User: The target is an addiction module toxin of the RelE/StbE family, from Hyphomicrobiales.

Target sequence: MWTIRVEKRALKDISRLQRSDQRRILDFLENRLAQRDNPRELGEALTGPLAGLWKYRVGSFRILTRIDDSAIAIWVVQVGDRREVYR

Starting nanobody, numbered sequentially along its chain: EVQLVESGGGLVQPGRSLTLSCAASGFTVSTSVLGWYRQAPGKQRELVAAISRSITVYADSVKGRFTISRDNAKNSIYLQMNSLRPEDTALYYCARSDGFPVEENYPYWGQGTQVTVSS

Structure prediction before any mutation:
Amino acid sequence: MWTIRVEKRALKDISRLQRSDQRRILDFLENRLAQRDNPRELGEALTGPLAGLWKYRVGSFRILTRIDDSAIAIWVVQVGDRREVYR
Amino acid sequence: EVQLVESGGGLVQPGRSLTLSCAASGFTVSTSVLGWYRQAPGKQRELVAAISRSITVYADSVKGRFTISRDNAKNSIYLQMNSLRPEDTALYYCARSDGFPVEENYPYWGQGTQVTVSS
């Protein structure tokens, strides 16, 4: 079972969303991502300047993460509309 | 009815540790989003740490020093506070969220427990 940690940037990103979108993201993180034996299976590896991060889709939103296998932790580093998530 | 009862506060010297407890009733902590907030006199209430089934959140000011945890059998959450500093002096509240662990989502609050860090 993975522990999900939310970085300050991502927490601020989520706080600006409507309550329904916050709930959809919470549901994805807790009921899909954290439950997966290999969380990479639900997402895609990023390349170039963002290499080492993993991206997940929830509706029109994108969730960027860093996965720490040794700590069994997934760090949510950024959340945003697909047009905003890389900024 | 939803109740949150904090305990474990006290007067401690800088560098020491305390463990705060929050006993919950009227709901199950294992499926809830709960957090610790603190308020110093004359300051706004601020998030310290929050926990859900799989998510943890910490304020930057407490990272590496404080740890939030949950005991489902006791229907309780805890805040382990290490390396305490005078600026940690505050009334610490346990709160339950309606959604994601962000400040505006906490309609349920305990009465608070005082932590004073002083020489």

Expert: Every structure and effect described here is predicted by computer, not measured.

User: What would you expect from S54→G in the binder?

Expert: Expect weaker binding. In CDR2, S54 hydrogen-bonds through its backbone to target I4 and E30, and rests against E30. The mutant has no reliable modelled placement, perhaps because glycine makes this backbone too flexible.

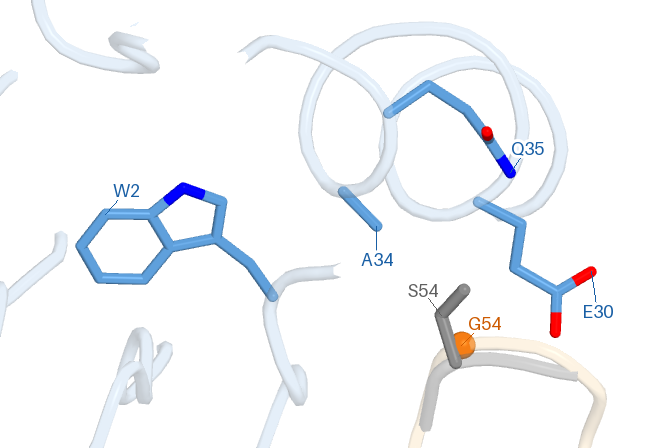
S54→G near target W2 and E30, with the old side chain gray, the new one orange and target residues blue. Here and below, any dashes link polar atoms that lie close in one sampled model; some don't hold up in repeat predictions, and the text doesn't count them.

User: Can I order S54→L with D98→W without worrying about losing binding?

Expert: Predicted binding holds about steady, and neither replacement is kept. L54 preserves the backbone bonds and adds contact with target M1. In CDR3, W98 trades a backbone bond to target R23 for packing against R19 and R23, while binder N105 stops leaning on R19. These changes may cancel out.

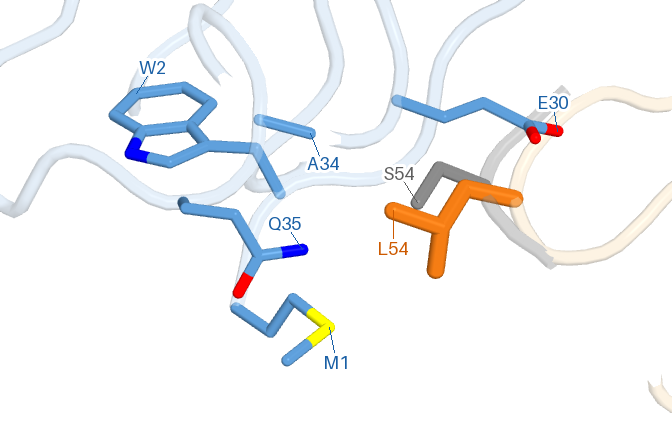
S54→L beside target M1, W2 and E30.

User: True or false: F100→G changes binding very little.

Expert: False; predicted binding deteriorates sharply. The CDR3 ring lies on a hydrophobic patch formed by target V6, L11, I14, L26 and L29. Glycine presumably leaves that patch uncovered, and no convincing complex emerges.

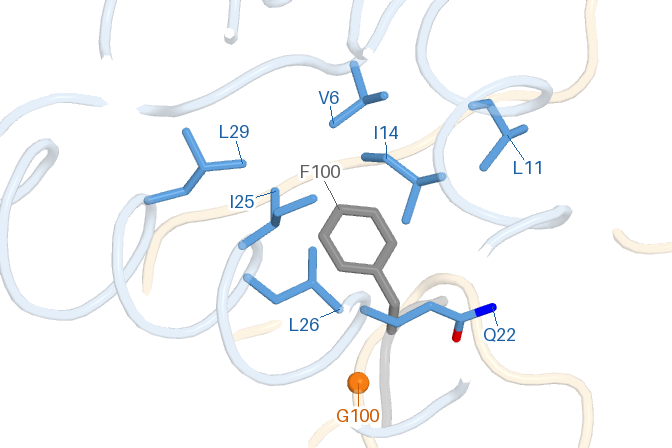
F100→G with target V6, L11, I14, L26 and L29.

User: Does binding survive G99→Q intact?

Expert: No, it is predicted to weaken. G99 in CDR3 only grazes target R23 and L26, and the mutant's placement is uncertain, so contacts explain little. The loop may need glycine's small size or flexibility here.

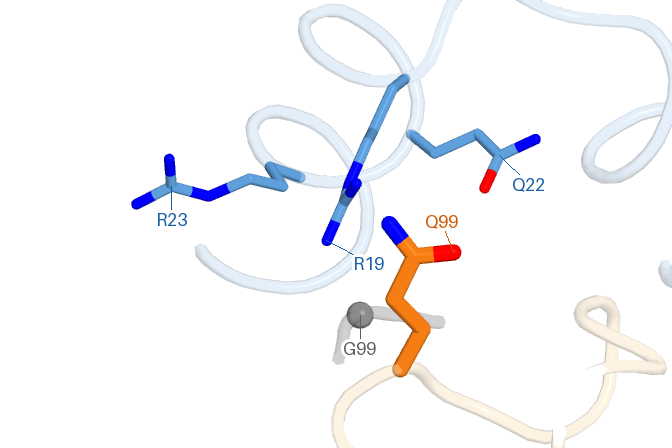
G99→Q near target R19, Q22 and R23.

User: Might the mutant combining R53→S and S54→D bind more poorly?

Expert: Yes, far poorer binding is expected. R53 in CDR2 hydrogen-bonds to target E30 and N31, and the mutant cannot be placed reliably. Removing a positive charge and adding a negative one beside E30 could cause repulsion, though neither replacement is tested alone.

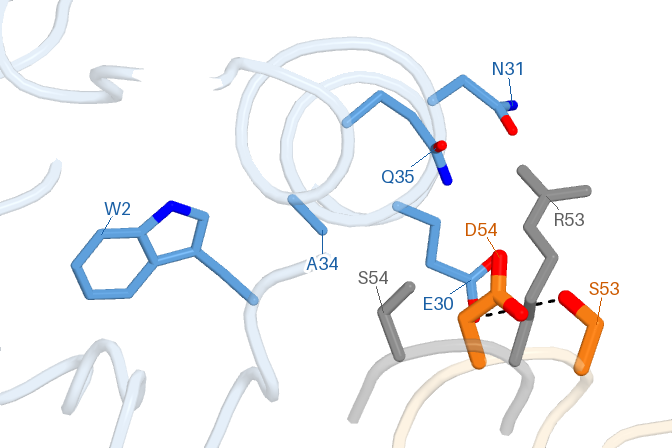
R53→S and S54→D beside target E30 and N31.

User: What's the likely effect of T56→I?

Expert: A large predicted gain, making this the working design. I56 in CDR2 keeps the backbone pairing with target I4 and adds packing against T3 and R5, although binder F100 loses target V6. Exchanging a hydroxyl for more hydrocarbon probably covers the nonpolar parts of this target strand better.

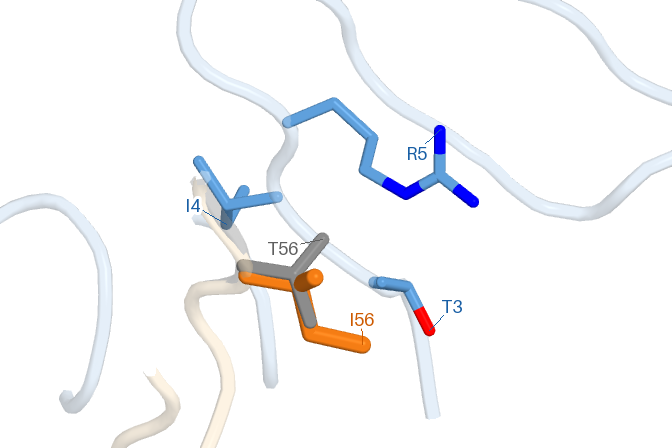
T56→I alongside target T3, I4 and R5.

User: What would you expect if F100→L were applied to that design?

Expert: Expect weaker binding. F100 now touches target I14, L26 and L29, whereas leucine meets Q22, R23 and L26. Binder S54 also loses its packing against target E30. Leucine is hydrophobic too, but seems to fill the patch less well than the ring.

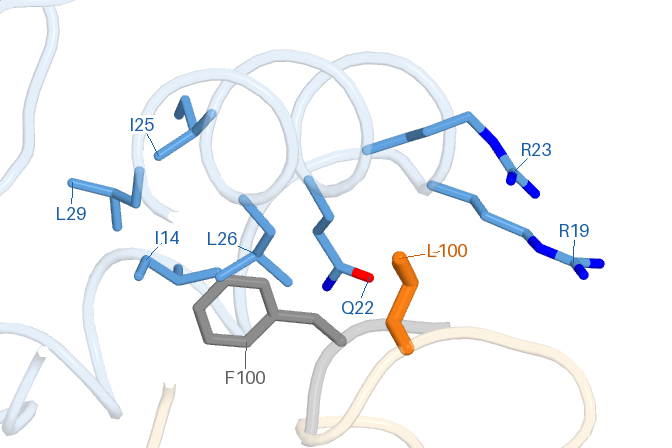
F100→L among target I14, Q22, R23, L26 and L29.

User: Can I order I55→N without risking binding?

Expert: No, predicted binding drops steeply. I55 in CDR2 nestles against target I4, L29 and E30, and the mutant has no dependable bound arrangement. Asparagine is similar in size, but its polar amide probably suits this largely greasy site badly.

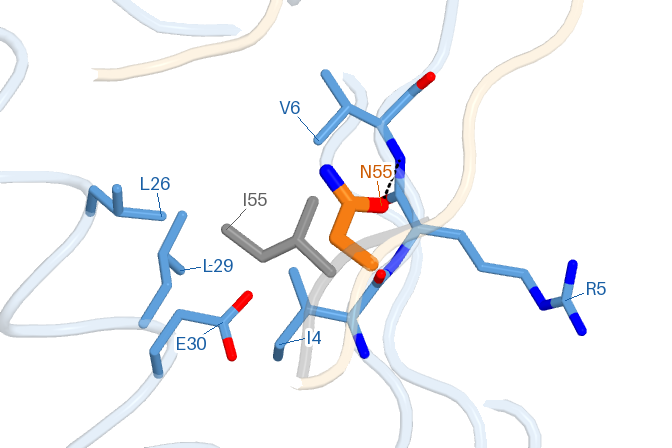
I55→N near target I4, L29 and E30.

User: True or false: F100→T with E103→Q makes little difference.

Expert: False; computed binding deteriorates. Of the ring's target partners, T100 retains only L26. In CDR3, E103 contacts target Q22 and forms a salt bridge with R19, while neutral Q103 merely brushes both. Binder I55 also shifts from target L29 to L26, and binder V102 loses target S15. Both lost packing and lost charge pairing could contribute.

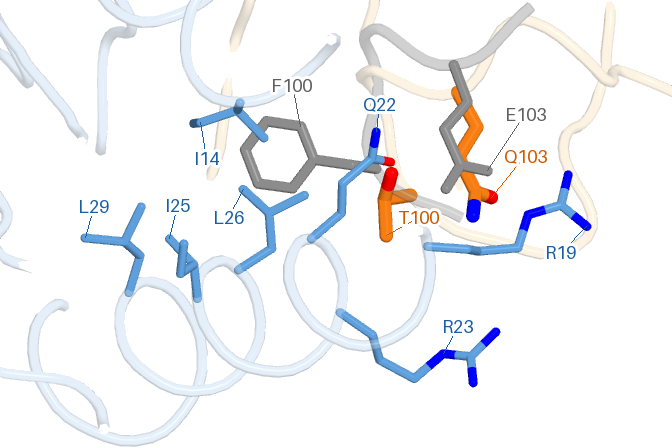
F100→T and E103→Q with target I14, R19, Q22 and L26.

User: Does binding survive S52→K together with I56→T?

Expert: It is predicted to weaken greatly, leaving no trustworthy complex. S52 in CDR2 hydrogen-bonds to target E30, and lysine may be too long there despite its complementary charge. However, I56→T undoes a large gain, so lysine's own effect is unclear.

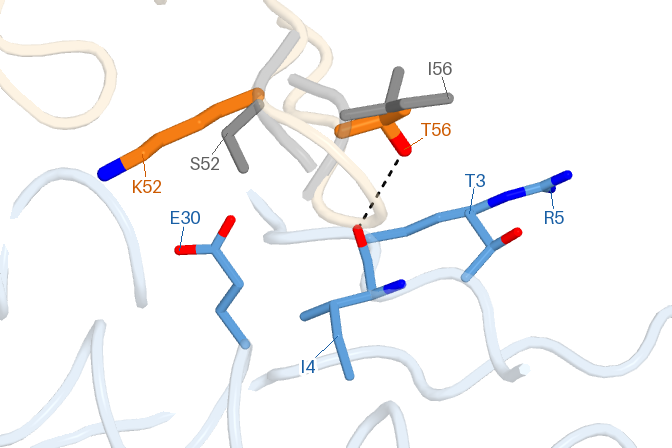
S52→K and I56→T near target T3, R5 and E30.

User: Might the mutant with S54→L and V57→F bind more poorly?

Expert: Yes, much poorer binding is expected. V57 in CDR2 sits against target V6 and L11, and how the mutant would dock is unresolved. Since L54 is tolerated in the earlier pair, crowding by phenylalanine is the likelier cause, though unproven.

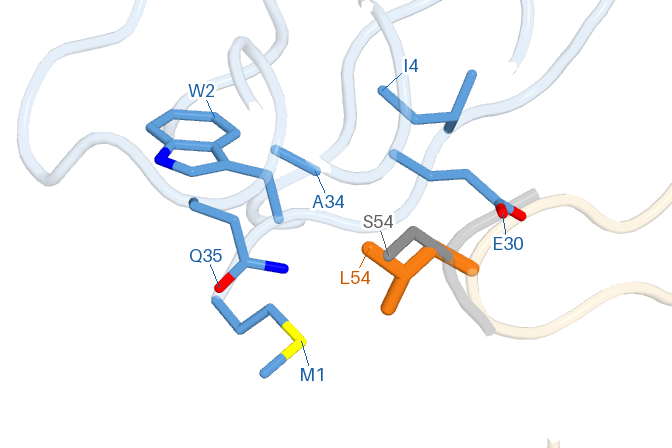
S54→L beside target M1, I4 and E30.

User: What's the likely effect of E104→G?

Expert: A predicted gain, and G104 joins I56 in the working design. Neither residue at this CDR3 position touches the target consistently, and binder V102 loses contact with target L11, so the contacts do not explain the improvement. Glycine might let the loop settle more comfortably.

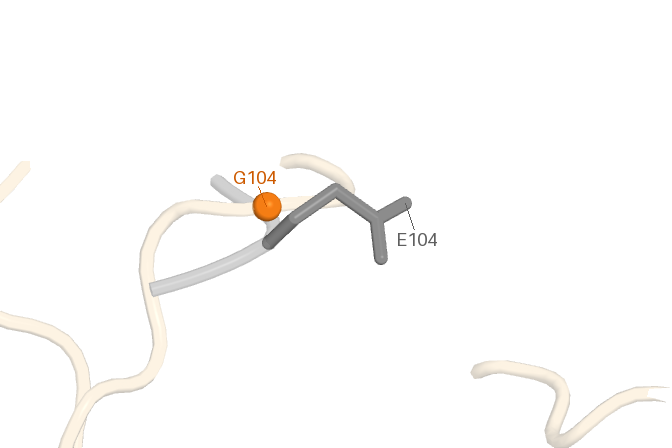
E104→G, with no target residue close enough to show.

User: What would you expect from S54→A plus P107→K?

Expert: Expect much stronger binding; both enter the working design. A54 keeps serine's contacts with target I4 and E30, so the hydroxyl appears dispensable. P107 in CDR3 has no lasting target contact, while K107 lies near target R19, a normally unfavorable meeting of positive charges. The contacts leave this gain unexplained, and neither replacement can be credited alone.

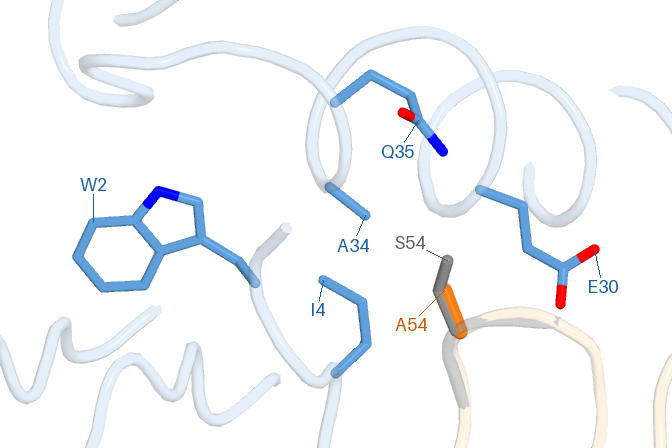
S54→A near target W2, I4 and E30.

User: Can I order V102→G without losing binding?

Expert: No, binding is predicted to drop. V102 in CDR3 rests on target L11 and S15 in the working design, while glycine hardly reaches L11. Binder D98 loses its salt bridge to target R19, and binder N105 its hydrogen bonds to R19 and Q22. New packing by binder F100 on target V6 and L11, and by binder E103 on target S15, apparently fails to compensate.

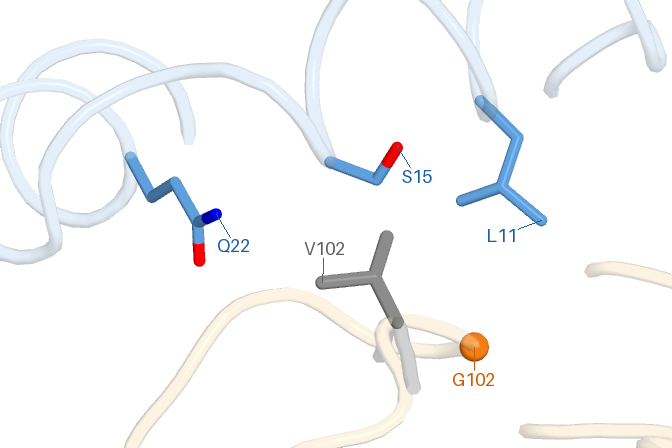
V102→G with target L11, S15 and Q22.

User: True or false: V57→I changes binding very little.

Expert: True, according to the prediction, and V57 stays. Both side chains touch target V6 and L11, so the extra carbon seems to fit without adding anything useful.

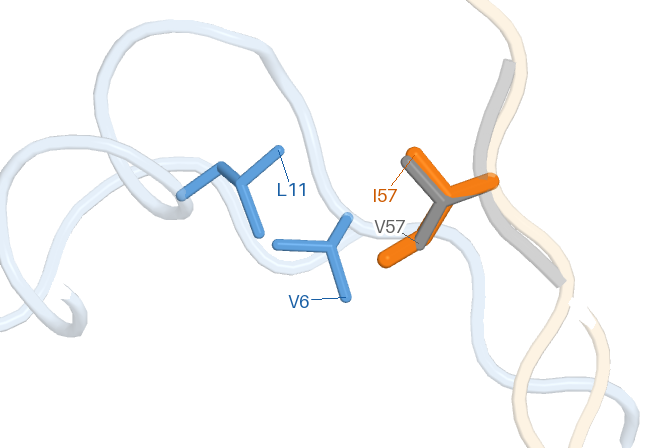
V57→I beside target V6 and L11.

User: Does binding survive I55→Y intact?

Expert: No, predicted binding weakens severely. Isoleucine fits against target I4, L29 and E30, whereas the tyrosine mutant finds no credible placement. Taken with I55→N, this suggests that the site needs a side chain both nonpolar and compact.

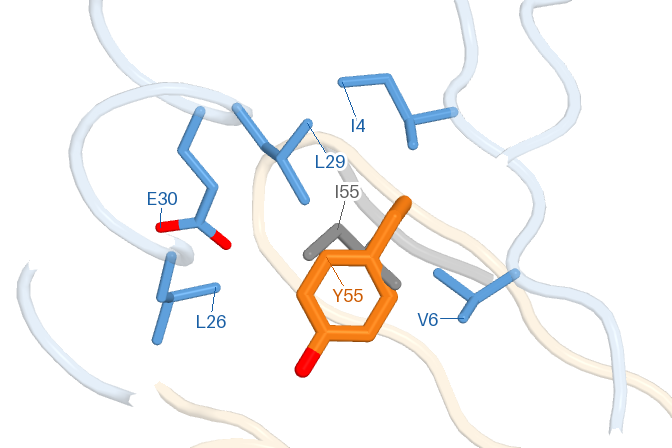
I55→Y among target I4, L26, L29 and E30.

User: Which design ranks highest, and what does this target want from a binder?

Expert: The best carries S54→A, T56→I, E104→G and P107→K. Its interface is modelled with confidence, and it is predicted to bind far better than the start.

Its sequence: EVQLVESGGGLVQPGRSLTLSCAASGFTVSTSVLGWYRQAPGKQRELVAAISRAIIVYADSVKGRFTISRDNAKNSIYLQMNSLRPEDTALYYCARSDGFPVEGNYKYWGQGTQVTVSS

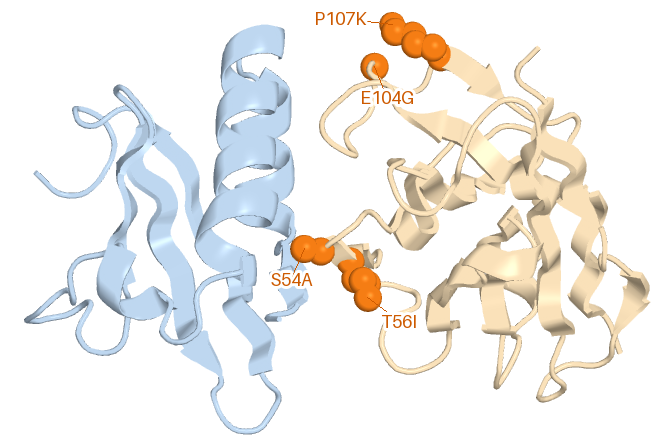
The whole final complex, with the target pale blue, the binder pale orange and side chains that differ from the start as orange spheres.

The predictions favor a CDR2 that pairs its backbone with target I4 through binder positions 54 and 56, surrounded by moderately sized hydrophobic side chains. That means isoleucine at 55, isoleucine at 56 to cover target T3 and R5, and valine or isoleucine at 57. Binder S52 and R53 supply hydrogen bonds around target E30 and N31.

In CDR3, they favor phenylalanine at 100 against target I14, L26 and L29, and valine at 102 against target L11 and S15, with binder D98 and N105 as polar partners for target R19. Glycine is preferred at binder positions 99 and 104, and A54 and K107 are supported only as a pair.

They argue against glycine at binder positions 54 or 102, a smaller side chain at 100, and a polar or bulky one at 55. Extra negative charge near target E30, lysine at binder position 52, an aromatic ring at 57 and loss of the charge at 103 also look risky, though that evidence comes only from double mutants.